Biochemist: A histidine sits in a loop of this site, just past the end of a helix. The target is an arsenate reductase family protein from Bacilli, possibly one domain of it, and the binder is an 88-residue minibinder.

Target: MLTLYHYPKCATSRKGKAWLDRHGLSYRIVDIVAETPDIETLRDLWQKSGLPLDRWFNPSSGLYRELGLKDRLPSMSDDEKLRLLAAHGKLIRRPVITDGKRVTIGFDEATMERVWLRGEGA

Starting binder: DDRILRLAEELNRENRRFYRRNRSRRHERIQEEMSNFLARLILGGQRSDDVRAFYRFLRRHRGRFPRHIRRIARRLMRRLRRHLRRHH

Predicted starting complex, target first:
């Protein structure tokens, strides 16, 4: 069972949802803005993703620019970054897809096929 | 102040839960602004400008919060005001 953390107003998130539907993959959906994951959920997803925490921020968000995060993130601790993501779901790069063991962020068709169709690790 | 951040996070979480169940344009805007203020407190280390702006936002909108959320907001407002008195 997959969980899709989705933001309906985000084109990339819609591409991820459409991809899952097109390949007949079952998932439950979470609105990443209205139901933003708490810090501990985000920490768990981040650790399973194997990605640097900075990759979890959406640089295309207007809020990202308004807060100057490009220049601020390098000086923030992981705990501070996680608190910030939990505070404002629009900052989280989406879609986030997980089966509880593997995690993908964003939409890249080759990555999605490798992880969700061929079962290669996240 | 750790208590300010904990209360602000609790308030944001409870208001988001309420908004999820009671979708309206007004509640969406209030939740968005609340999330914005919390993000600024986290980034700015509770600078007086950010604390003052958050206090004013809560004061302006407290009549629109349901009772349990309003109670959290009042506790947070007391802490924000105390912070402003200590850090002119």
């Amino acid at each position: 069972m997959l969980t899709l953390y989705h933001y309906p107003k985000c084109a990339t998130s819609r591409k991820g949802k459409a991809w899952l539907d097109r390949h007949g993959l079952s998932y439950r959906i979470v609105d990443i803005v209205a139901e933003t994951p708490d810090i501990e959920t985000l920490r768990d997803l981040w650790q399973k993703s194997g990605l640097p925490l900075d990759r979890w921020f959406n640089p295309s968000s207007g809020l990202y620019r308004e807060l100057g995060l490009k220049d601020r993130l390098p000086s923030m601790s992981d705990d501070e970054k996680l608190r910030l993501l939990a505070a404002h779901g629009k900052l989280i790069r989406r879609p986030v897809i997980t089966d509880g063991k593997r995690v993908t962020i964003g939409f890249d068709e080759a990555t999605m096929e490798r992880v969700w169709l061929r079962g290669e690790g996240a | 102040d750790d208590r300010i951040l904990r209360l602000a996070e609790e308030l944001n979480r409870e208001n988001r839960r309420f908004y999820r169940r009671n979708r309206s344009r007004r509640h969406e805007r209030i939740q968005e602004e609340m999330s914005n203020f919390l993000a600024r407190l986290i980034l700015g280390g509770q600078r007086s400008d950010d604390v003052r702006a958050f206090y004013r936002f809560l004061r302006r909108h407290r009549g629109r919060f349901p009772r349990h959320i309003r109670r959290i907001a009042r506790r947070l407002m007391r802490r924000l005001r105390r912070h402003l008195r200590r850090h002119h």

How firm is our evidence?

Structural biologist: Every structure and outcome here is computed, with no measured affinity behind it. Each variant is compared with the parent sequence, meaning the best design so far.

Biochemist: What does Leu43Val do in the binder's second helix?

Structural biologist: It is favored by the calculation and joins the parent sequence. Leucine rests against target Leu67, Leu69, Arg72, Met76 and Leu84. Valine gives up Leu69 and Met76 but gains a backbone hydrogen bond to Arg72, so the shorter side chain may let the helix settle closer.

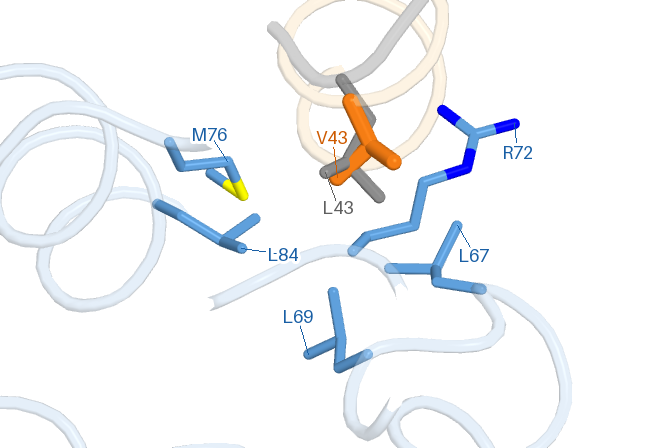
Leu43Val by target Leu67, Arg72 and Leu84, with the old side chain gray, the new one orange and target residues blue. Throughout, dashed lines are the polar contacts of just the one model drawn; the description keeps to bonds found in a majority of the models.

Biochemist: And Ala39Tyr, a turn earlier?

Structural biologist: That variant is strongly disfavored, with no reliable predicted placement. Alanine only grazes target Leu63, Leu67 and Leu84, but the gap is probably too small for an aromatic ring.

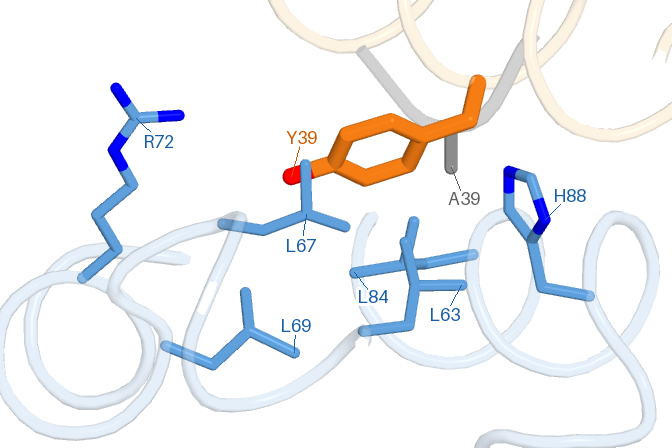
Ala39Tyr with target Leu63, Leu67 and Leu84.

Biochemist: How about Asn36Asp?

Structural biologist: The calculation is indifferent, so asparagine stays. Both residues hydrogen-bond to target His88, the loop histidine, and their similar shapes seem to matter more than the charge.

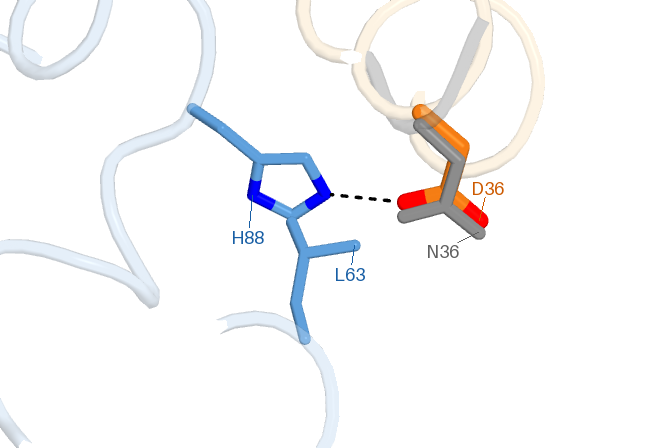
Asn36Asp beside target Leu63 and His88.

Biochemist: What about Arg20His, in the first helix?

Structural biologist: Predicted binding is essentially unchanged, and the replacement is not kept. Histidine lies against target Glu35 as arginine does, suggesting that this contact needs no full positive charge.

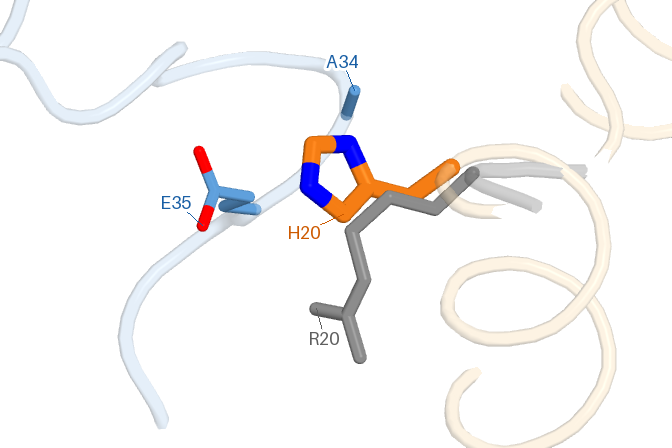
Arg20His near target Ala34 and Glu35.

Biochemist: Suppose Leu5Asp, Arg20Tyr, Ser35Glu and Ala39Pro come together?

Structural biologist: We expect a much weaker binder. Asp5 gains a salt bridge to target Arg83 while binder Glu9 loses its own, and Tyr20 shifts to target Ala34. The new glutamate lacks serine's hydrogen bond to the backbone of target Ala87, and binder Arg16 loses target Thr36 and Ala86. Pro39 makes more contact than alanine but may distort the helix. No single replacement can be blamed.

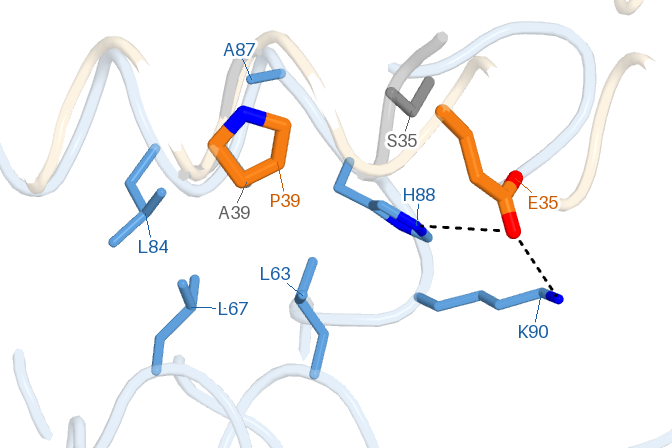
Ala39Pro and Ser35Glu with target Leu63, Leu84, Ala87 and His88.

Biochemist: Does Gly44Ala, late in the second helix, matter?

Structural biologist: It is about neutral in the calculation, and glycine remains. Either residue just brushes target Arg72, so the added methyl apparently finds little to do.

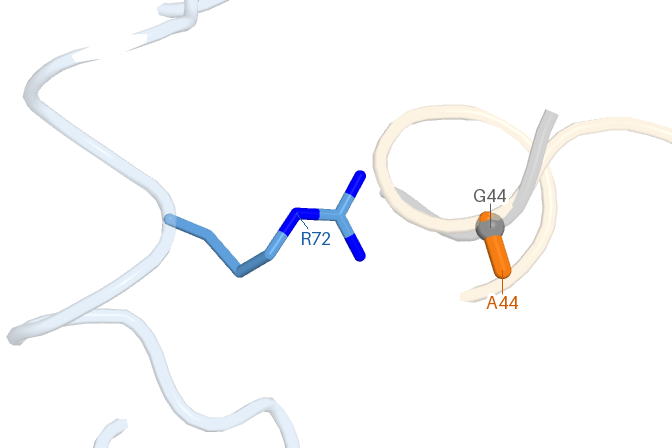
Gly44Ala beside target Arg72.

Biochemist: What of Glu28Tyr, Glu32Gln, Asn36Gln and Ala39Pro?

Structural biologist: The calculation disfavors that set. Tyr28 reaches target Ala34, and Pro39 meets target Leu63, Ala87 and His88. However, Gln32 cannot keep the salt bridge to target Lys90, Gln36 loses the hydrogen bond to His88, and binder Asn12 and Ser35 both release the Ala87 backbone. New links, from binder Arg23 to target Glu35 and from Ser35 to His88, seem not to compensate.

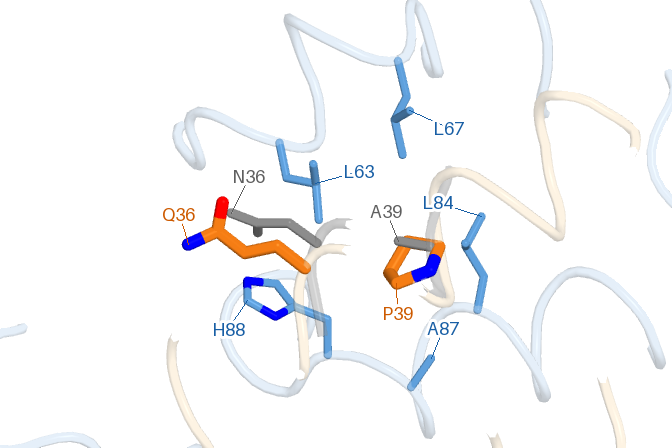
Ala39Pro and Asn36Gln with target Leu63, Ala87 and His88.

Biochemist: How do Glu9Tyr, Glu28Phe, Glu32Ala and Ala39Phe fare?

Structural biologist: They are heavily disfavored, and the binder docks differently. The salt bridges from binder Glu9 to target Arg83 and from Glu32 to target Lys90 vanish. Tyr9 now meets target Leu63 and His88, Phe39 meets target Arg72 and Met76, and Phe28 and Ala32 have no lasting partner. Crowding at 39 and lost charge pairing could both contribute.

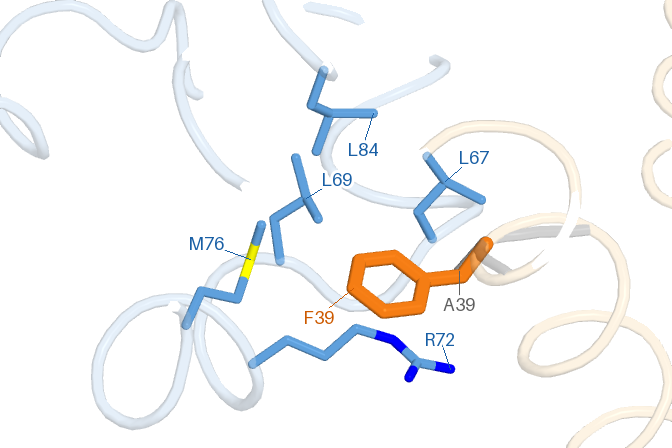
Ala39Phe with target Arg72 and Met76, the old binder laid onto the new pose.

Biochemist: And Glu9Asp, Arg16Gln, Glu32Arg and Arg40Gln?

Structural biologist: This variant is expected to be a weaker binder. Asp9, perhaps too short, misses target Arg83. Arg32 puts a positive charge where glutamate paired with target Lys90, and Gln40 keeps target Leu67 but loses the salt bridge to Glu66. Gln16 trades backbone hydrogen bonds at target Ala86 and Ala87 for ones at Val33 and Thr36. Binder Arg13 picks up target Asp38, but the combined losses presumably outweigh that.

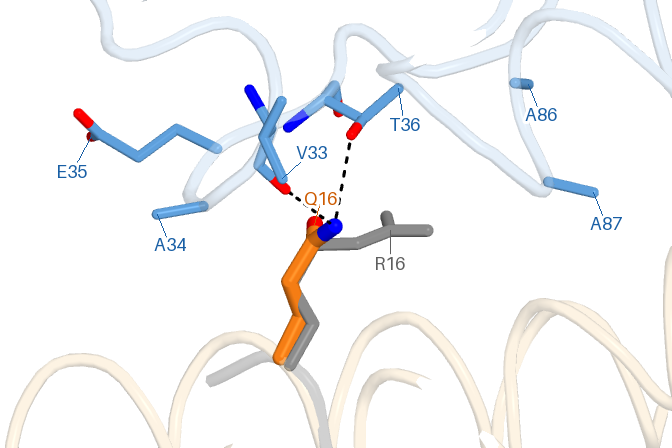
Arg16Gln with target Val33, Thr36, Ala86 and Ala87.

Biochemist: What happens with Leu5Lys, Glu32Gly, Ala39Asp and Arg40His?

Structural biologist: The calculation goes sharply against them and finds no dependable arrangement, so there are no new contacts to read. Judging from the parent sequence, Asp39 would put charge among the target's leucines, Lys5 would approach positive target Arg83, and the pairings with target Lys90 and Glu66 would be at risk.

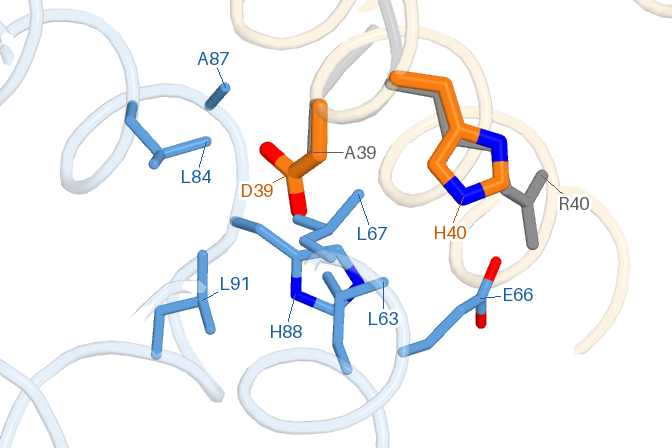
Arg40His and Ala39Asp near target Leu63, Glu66 and Leu67, the variant laid onto the earlier design's pose.

Biochemist: What does Ser35Leu do by itself?

Structural biologist: A far weaker binder is predicted. Leucine still touches target His88 but has no hydroxyl to bond with the Ala87 backbone. Binder Asn12 also loses Ala87, and binder Arg16 loses target Thr36 and Ala86. I infer that a larger side chain here unsettles the surrounding network, including the first helix's share.

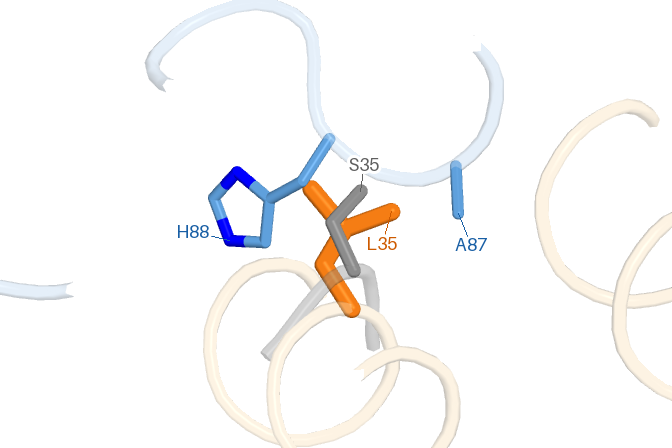
Ser35Leu against target Ala87 and His88.

Biochemist: And Arg20Leu?

Structural biologist: It comes out level with the parent sequence, which keeps arginine. Leucine retains target Glu35 and adds Ala34 without predicted benefit. As with histidine, the position looks tolerant.

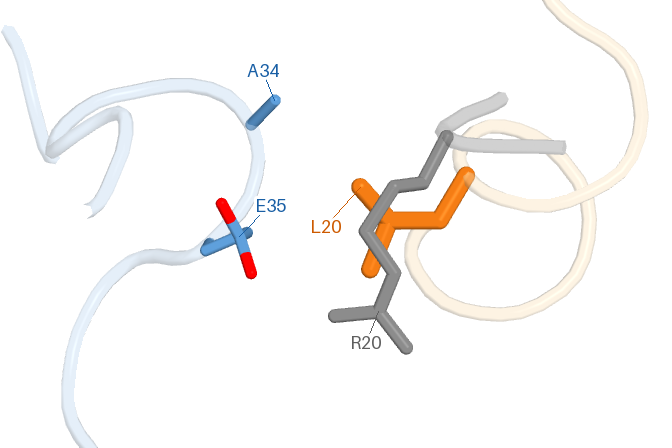
Arg20Leu beside target Ala34 and Glu35.

Biochemist: What about its neighbor, with Tyr19Phe?

Structural biologist: The prediction hardly moves, and tyrosine stays. Its faint touch on target Ala34 disappears with the hydroxyl, so that contact probably contributes little.

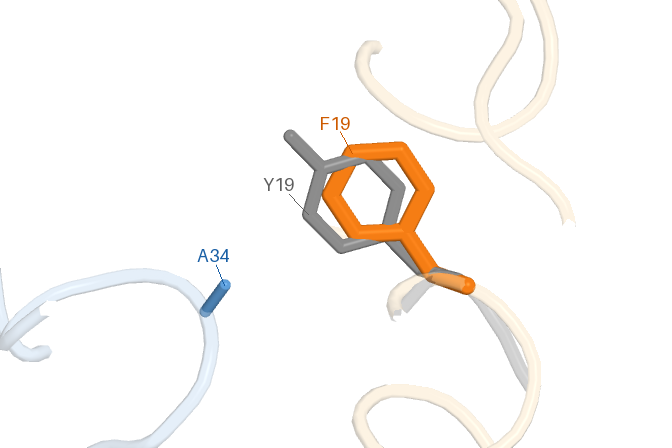
Tyr19Phe near target Ala34.

Biochemist: How does Ile42Tyr do in the second helix?

Structural biologist: It is disfavored by the calculation. Tyrosine keeps isoleucine's contacts with target Arg83 and Leu84 and adds Ala87. Yet binder Glu9 loses its salt bridge to Arg83, and binder Asn12 its hydrogen bond to Ala87. The ring may be crowding out these polar partners.

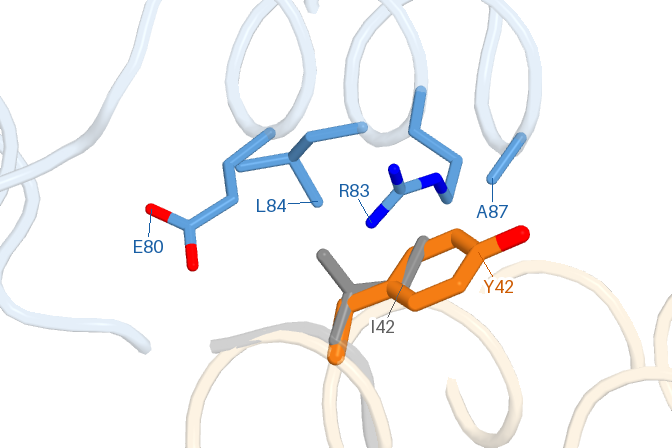
Ile42Tyr with target Arg83, Leu84 and Ala87.

Biochemist: What about Asp2Glu, Glu10Arg, Leu38Val and Ile69Val?

Structural biologist: Together they are expected to give a stronger binder, and all enter the parent sequence. Glu2 forms a salt bridge to target Arg83, which the shorter aspartate does not. Val38 sits against target Ala87 as leucine does, while binder positions 10 and 69 have no persistent target contact before or after. Binder Arg16 loses its bond to target Ala86. The new bridge is a plausible explanation, but no variant isolates it.

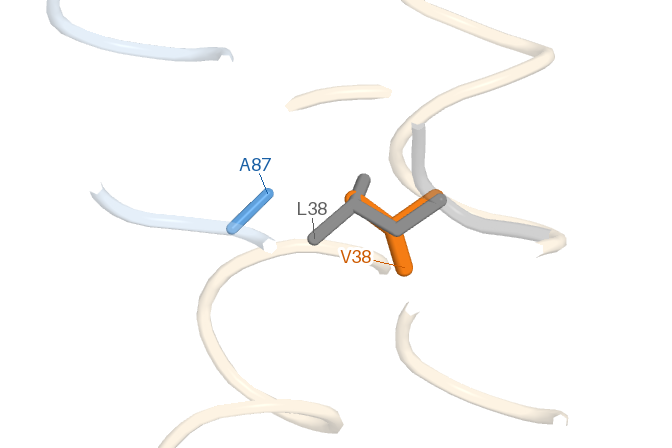
Leu38Val against target Ala87.

Biochemist: And Glu9Gln, Arg20Met, Ser35Lys and Gly44Ser?

Structural biologist: That combination is strongly disfavored. Neutral Gln9 gives up the salt bridge to target Arg83, and binder Lys35 loses serine's bond to the target's Ala87 backbone. Binder Arg16 lets go of Ala87 and target Thr36, and binder Glu32 loses its close fit against target Lys90. Met20 shifts to target Ala34, while Ser44 still only skims target Arg72. The pattern resembles Ser35Leu, though the causes cannot be separated.

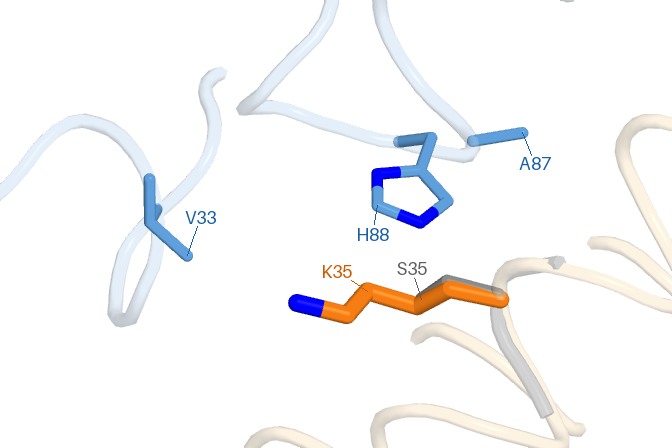
Ser35Lys with target Val33, Ala87 and His88.

Biochemist: What does Arg16Tyr do in the first helix?

Structural biologist: Expect a weaker binder. Tyrosine keeps the contacts with target Ala34 and Thr36 and hydrogen-bonds to Thr36, but drops the bond to the backbone of target Ala87. Gln16 makes a similar trade, so arginine's long reach and hydrogen-bond donors seem better suited to that backbone.

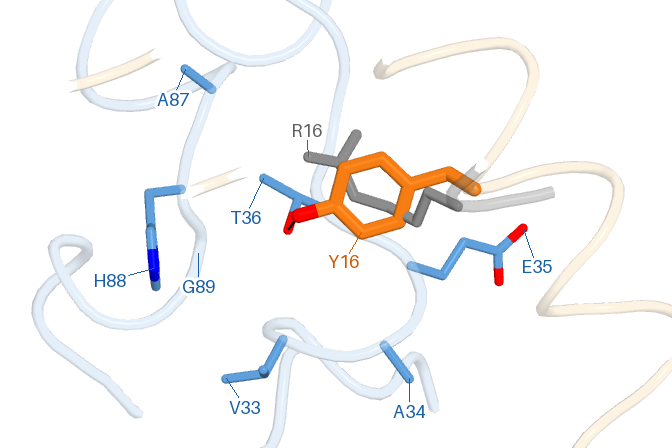
Arg16Tyr with target Ala34, Thr36 and Ala87.

Biochemist: Which design comes out best overall?

Structural biologist: The one carrying Asp2Glu, Glu10Arg, Leu38Val, Leu43Val and Ile69Val. The calculation favors it over the start by a large margin and models its interface confidently.

Final binder: DERILRLAERLNRENRRFYRRNRSRRHERIQEEMSNFVARLIVGGQRSDDVRAFYRFLRRHRGRFPRHVRRIARRLMRRLRRHLRRHH

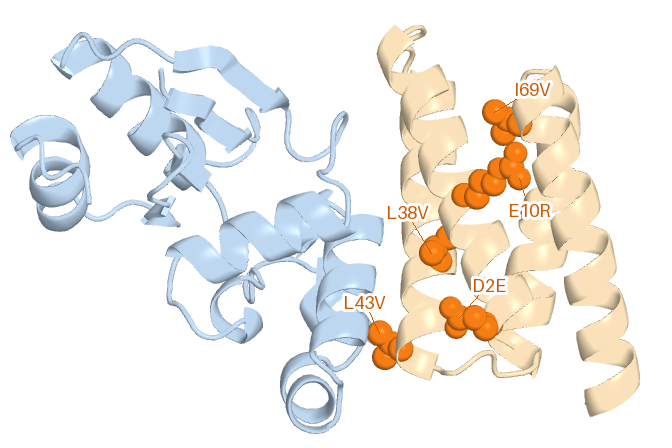
The whole final complex, with the target pale blue, the binder pale orange and side chains that differ from the start as orange spheres.

Biochemist: So what does this target want from a binder?

Structural biologist: The predictions favor hydrogen bonds to the backbone of target Ala87, supplied by binder Asn12, a long Arg16 and a small Ser35. Beside them, asparagine or aspartate at 36 serves target His88. Against the target's leucine patch, they favor compact nonpolar binder residues: alanine at 39, isoleucine at 42 and valine at 43, with Val38 against Ala87.

They also appear to favor matched charges around that core: binder Glu2 and Glu9 for target Arg83, Glu32 for target Lys90, and Arg40 for target Glu66. That evidence comes mostly from combined replacements. Binder positions 19, 20 and 44 tolerate the single changes tried.

The calculation argues against bulk at 35 and tyrosine at 16, 39 or 42, and less directly against proline or charge at 39. Extra contact is not favored here when it costs the hydrogen bonds to Ala87.